Client: The target is a dehydrogenase from Acidianus.

Target sequence: MISVETELRYYIYDFFGDLFIYNYDENDYNLLLDKMEKLSQVKEFRELVNINDIQEIFKKIERKDYLIEFSTLFLSGNSNLIPIESKRLYSLQGEKVAIFKKNDIIRFYRSRKLALAMSFFQPEADHIASIMAFMSYLVSEENKKRRSGLDPFSIITDERNFFTSHVYNWIPEWAKEVIADKRSFIYKLVCQRLLNFLQVEKDYLGV

Starting nanobody sequence: EVQLVESGGGLVQAGGSLRLSCVASGITVYDNRLAWYRQPPGNERDWVATIHKLLVSYADSVKGRFTVSRDNAKNTLYLQMNSLEPEDTATYYCWDDNNGIWGQGTLVTVSS

Modelled complex:
């Protein structure tokens, strides 16, 4: 039983999900900062994610710097870095593949009776924030099964299949492009840490 | 200390609408996995809906009629109930799955 590691994986997916949500208002931005502070106190989280470096950047910037970089990289209509799976697949592999992958991600959500909640920042079903939220959901369900002495096998199977099909298929290459972009300061470091996590996660899941 | 306080229950005619509120303290409604449950008179508590971060799920019996939402600034969870039926009559509870904490409940009565 790897309940401590499964707890850690939940928080990592949850944290990266929050980093790719546009935390526009001051309350949401401050909640992100508070989460960073809390996670920085967890030794295992520091060692795997190295959150202190990310937190140090946020201590040196103002909210407006965050908002400008986020919108420039991920919201601008001229950006090639918008983190939506189907948008990337459309340009790389064509419309048919993009539609199939978007329908497949919706199938995963529906199989768990999930839909997107209403929110100010309303990402597509295949936006990186939604994808991270679904992985954190699956890991949370695994944790609950293990705590209850129940078999988590079907949930772990979904974790492996979804990770392979909708996380590792595009996010590492996208993250490398963010790291290489001259406009990336905050998200250069964030994506470096994301890449490291995804490599560790791939090995953990055995895929 | 985690506390959940529901409000907004009352008497409504079939076909009507009602919005329930759950004000939270000691947690943030965005970060925690929160749910609505209901207990019809003389019955066990039934799951209604769950929300966590960007994701929401509904019981088949309420899908399309009920909507969960949040107001992060007010730290409040909402349940919008439309097209109410007498079978929706129950005490509605807010549940924090992370901490295992129930609210006190708010009674909804739907008359025919």

Consultant: All the structures and binding effects discussed here are computed predictions, not measurements.

Client: What does the edit L55I do in the binder's CDR2?

Consultant: Predicted binding is much weaker. Isoleucine rests against the target's L114, A133 and F134, just as leucine does, while binder N72 loses a hydrogen bond to target D28. The local contacts don't explain the drop, though branching next to the backbone may fit poorly here.

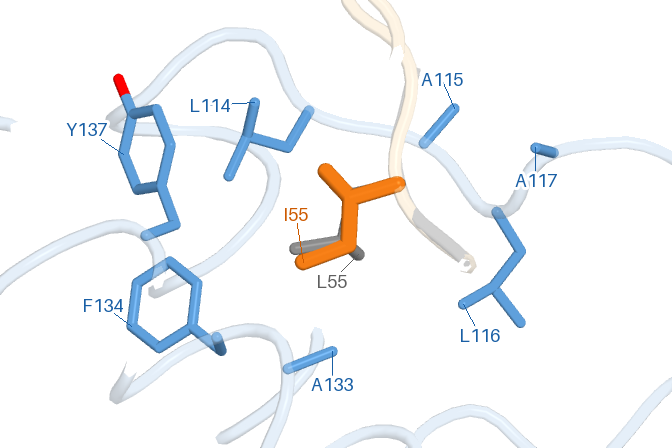
L55I near target L114, A133 and F134, with the old side chain gray, the new one orange and target residues blue. Dashes in these pictures mark polar contacts in a single prediction; the description keeps to bonds found in a majority of the models.

Client: What about L54W with L55V?

Consultant: This mutant comes out far behind in the prediction, with no reliable placement on the target. In the starting binder, L54 nestles against target I21, P123 and A129. Tryptophan may be too bulky there, or valine too short at 55, but the effects can't be separated.

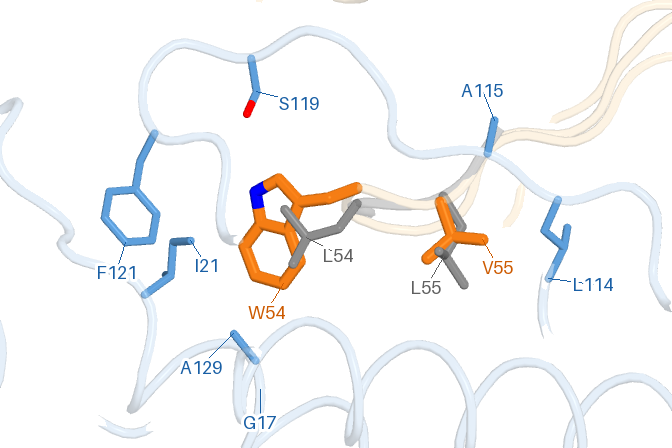
L54W and L55V, shown with target I21, L114, F121 and A129.

Client: And Y30N with D31E, in CDR1?

Consultant: Predicted binding is about the same, so the starting design stays. Binder Y30 only grazes target D18 and I21, and asparagine finds no lasting contact. Glutamate at 31 keeps aspartate's compromise: a salt bridge to target K35, close to the like charges of target D14 and D18.

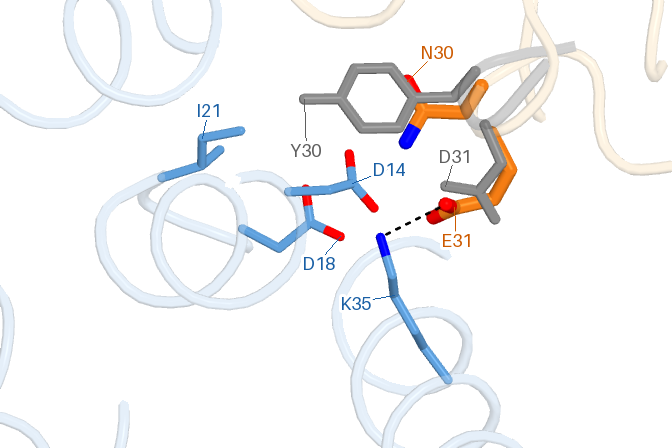
Y30N and D31E beside target D14, D18, I21 and K35.

Client: How does L54F with S57Q fare?

Consultant: It is less likely to bind, by the model. Phenylalanine keeps leucine's partners. Glutamine at 57 still touches target L114, but trades serine's contact with K113 for a hydrogen bond to the R112 backbone. Binder H52 loses its bond to target Y10 while other contacts form, so no single cause stands out.

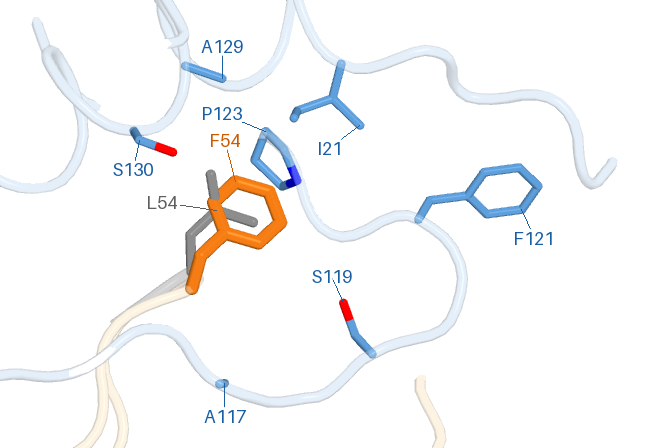
L54F among target I21, P123 and A129.

Client: What happens with R33L in CDR1 and N99T in CDR3?

Consultant: The pair is computed to be strongly unfavorable. Leucine still lies against target Y137 and removes a positive charge near K144, but gives up arginine's salt bridge to E141. Binder position 99 has no stable partner before or after. Neither edit can be blamed alone.

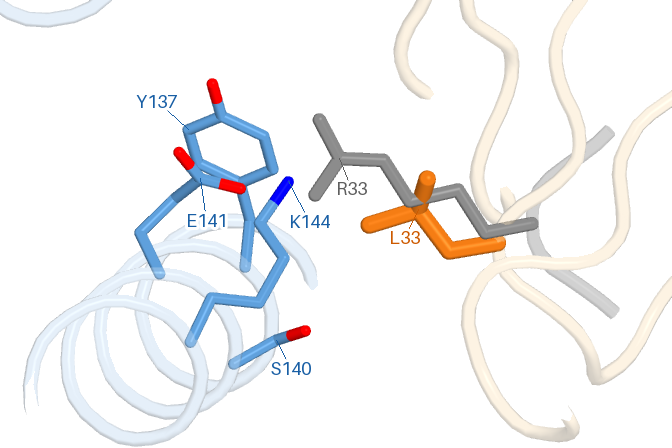
R33L facing target Y137, E141 and K144.

Client: And D31Q with R33I?

Consultant: Predicted binding is weaker. Glutamine replaces the salt bridge to target K35 with hydrogen bonds to K35 and D18. Isoleucine touches target Y10, where arginine engages Y137 and E141. Binder H52 also switches its hydrogen bond from target Y10 to S136. With so much rearranged, the cause is unclear.

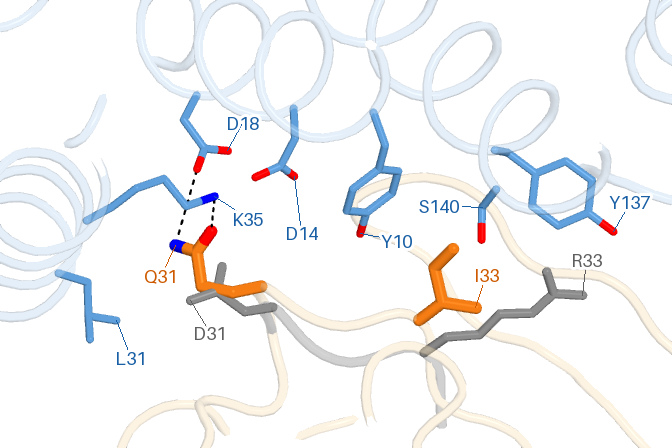
D31Q and R33I with target Y10, D18, K35 and Y137.

Client: What do S57G and G100E do together?

Consultant: They come out ahead in the prediction, making this the best design so far. Glycine only brushes target K113 and L114, which serine presses against, and the binder's framework W47 now reaches K113. Binder H52 exchanges its bond to target Y10 for bonds to S136 and the A133 backbone, while binder E100 just skims target R147. Removing the side chain at 57 may let the binder settle differently, though this pair doesn't isolate that.

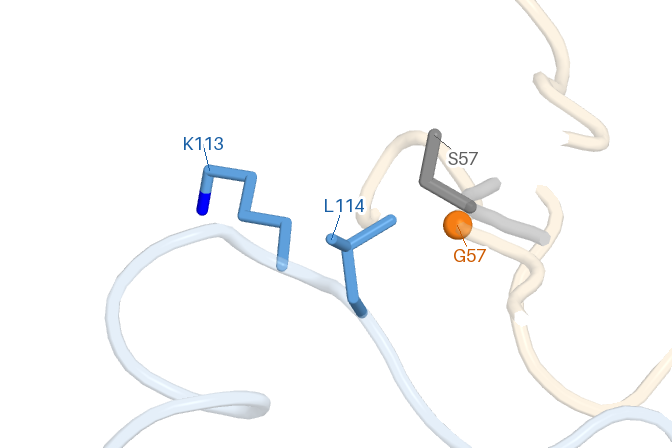
S57G next to target K113 and L114.

Client: From that design, what about Y30F with G57R?

Consultant: The model makes this mutant less likely to bind. Phenylalanine touches target I21 as tyrosine does. Arginine lies along target K113 and L114 and bonds to the R112 backbone, but binder W47 loses K113, and binder H52 loses its bond to target A133. Filling the space at 57 may cost more than the new contacts return.

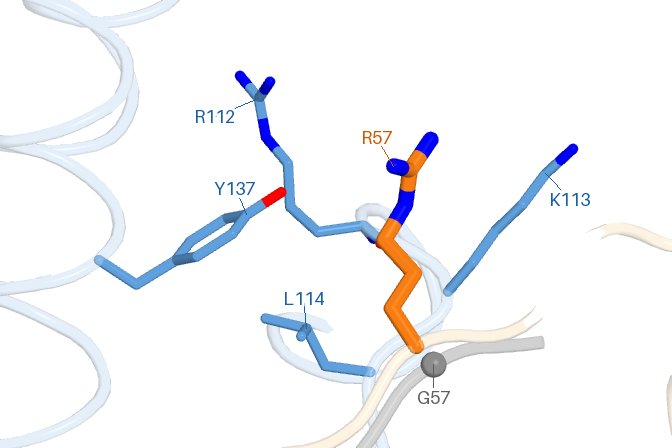
G57R alongside target R112, K113 and L114.

Client: What does L54M do alone?

Consultant: Predicted binding is stronger, and the edit joins S57G and G100E in the best design so far. Methionine keeps the backbone hydrogen bond to target A117 and the packing against P123, A129 and S130, and also reaches L116 and A133. Its flexible, unbranched chain probably follows this largely nonpolar pocket better than leucine does. Binder Y30 also gains a hydrogen bond to target D18.

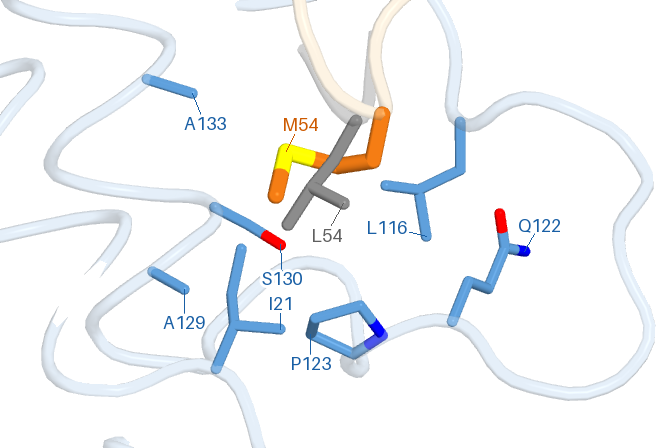
L54M among target L116, P123, A129, S130 and A133.

Client: How about L55P with E100R?

Consultant: This mutant is far less likely to bind, by the model, which finds no dependable bound arrangement. Before the edits, binder L55 sits against target Y109, L116, A133 and F134, and binder E100 forms a salt bridge with target R147. Proline could distort CDR2 and underfill that site, and arginine could repel R147. Either or both may be responsible.

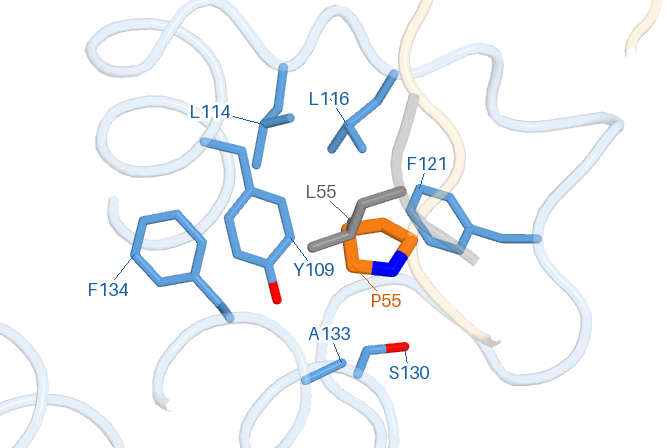
L55P, shown with target Y109, L116, A133 and F134.

Client: And G57P?

Consultant: It falls far behind in the prediction. Proline presses on target L114 and Y137, where glycine makes little contact, but binder M54 loses target L116, binder L55 loses target Y109, and binder N98 loses its hydrogen bond to target Y10. The rigid ring may shift CDR2 and loosen its hydrophobic anchors.

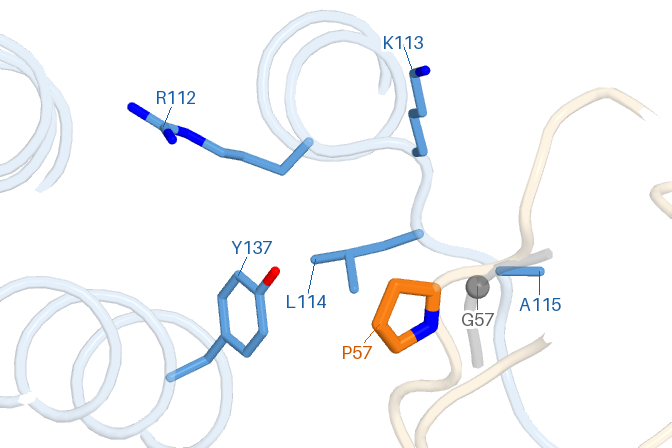
G57P near target K113, L114 and Y137.

Client: What comes of R33L with D97S?

Consultant: The pair is computed to be favorable, and both edits enter the best design so far. Leucine keeps the contact with target Y137, dropping arginine's bonds to S140 and E141 and its like-charge encounter with K144. Serine gives up aspartate's salt bridge to K144 and only grazes the target. Meanwhile, target Y10 gains a hydrogen bond from the binder's D31 backbone and packing from its N98.

Removing both opposite charges together may avoid leaving one unbalanced. That would fit the earlier losses with leucine or isoleucine at 33, where D97 remains, but those mutants differ elsewhere too.

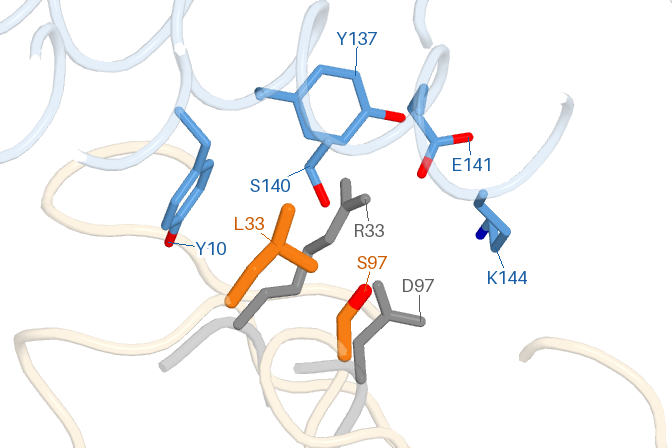
R33L and D97S with target Y10, Y137, E141 and K144.

Client: What about H52Y with S97D?

Consultant: The prediction is essentially level, so neither edit is kept. Tyrosine bonds to target D14 and S136 but lacks histidine's bond to the A133 backbone and its packing on Y10 and Y137. Aspartate restores the salt bridge to target K144 and bonds to S140. The edits may offset each other, or both may matter little.

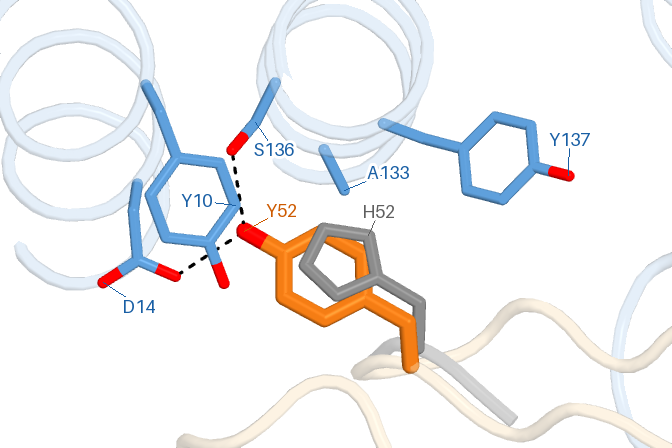
H52Y among target Y10, D14, A133, S136 and Y137.

Client: And G57S by itself?

Consultant: Predicted binding weakens. Serine bonds to the backbone of target K113 and touches L114, yet binder W47 loses its contact with K113. This isolates the preference for glycine, which plausibly leaves room for the framework to approach.

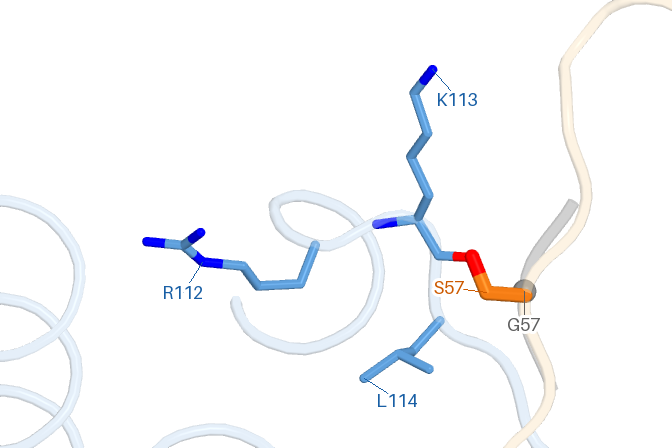
G57S beside target R112, K113 and L114.

Client: How does M54T with V56L do?

Consultant: It comes out behind in the prediction. Threonine hydrogen-bonds to target S130 but no longer reaches L116, A129 or A133. Leucine at 56 keeps valine's backbone bond to target A115 and its contact with A117. An underfilled pocket at 54 seems the likelier cause, although V56L could contribute.

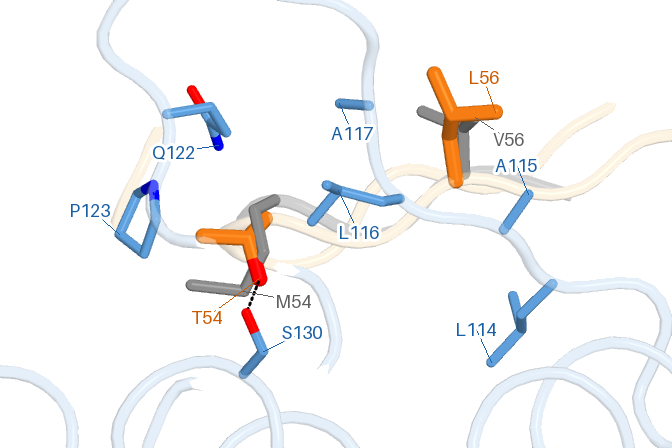
M54T and V56L with target A115, L116, A117, P123 and S130.

Client: And M54L with G57S?

Consultant: Predicted binding is much weaker. Leucine touches target I21 but loses methionine's packing on L116, Q122, S130 and A133. Serine again bonds to the target's K113 backbone as binder W47 loses that residue, and binder H52 parts from target A133. The drop exceeds that of G57S alone, supporting methionine at 54.

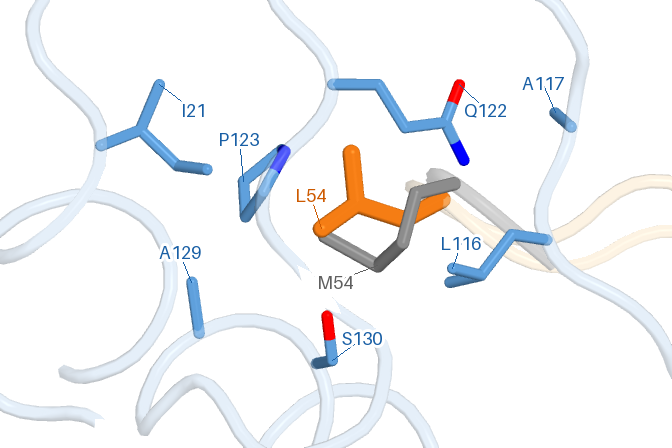
M54L among target I21, L116, P123 and A129.

Client: Which design is best overall?

Consultant: The one carrying R33L, L54M, S57G, D97S and G100E. Its predicted binding is far stronger than the starting design's, and its interface is modelled with confidence.

Final sequence: EVQLVESGGGLVQAGGSLRLSCVASGITVYDNLLAWYRQPPGNERDWVATIHKMLVGYADSVKGRFTVSRDNAKNTLYLQMNSLEPEDTATYYCWDSNNEIWGQGTLVTVSS

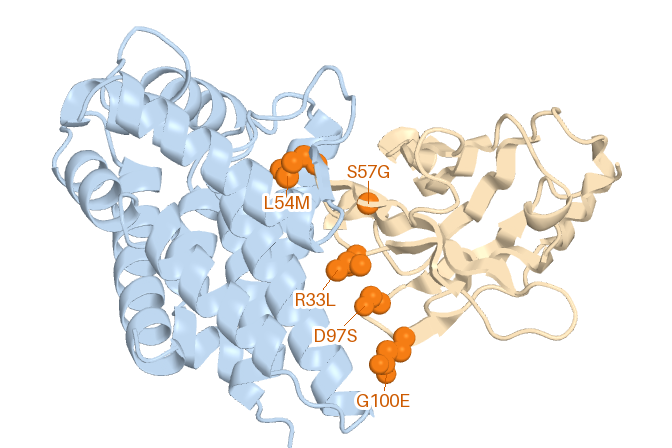
The final complex, with the target pale blue, the binder pale orange and side chains that differ from the start as orange spheres.

Client: What does this target want from a binder?

Consultant: The predictions favor an interface centered on CDR2, with the backbones of binder M54 and V56 bonded to the target strand at A117 and A115. They prefer flexible methionine at 54, leucine at 55 against target Y109, L116, A133 and F134, and glycine at 57, with binder W47 reaching target K113.

Around that core, binder H52 bonds to target A133 and S136, and binder N98 to target Y10. Salt bridges link binder K53 to target D14 and D18, and binder D31, D60 and E100 to target K35, K113 and R147 respectively, though none is tested alone. Leucine at 33 and serine at 97 are favored as a pair.

The predictions argue against isoleucine at 55 and serine or proline at 57. Less directly, through paired edits, they disfavor aromatics or threonine at 54, valine or proline at 55, and long side chains at 57. An added hydrogen bond doesn't appear to repay lost packing around CDR2.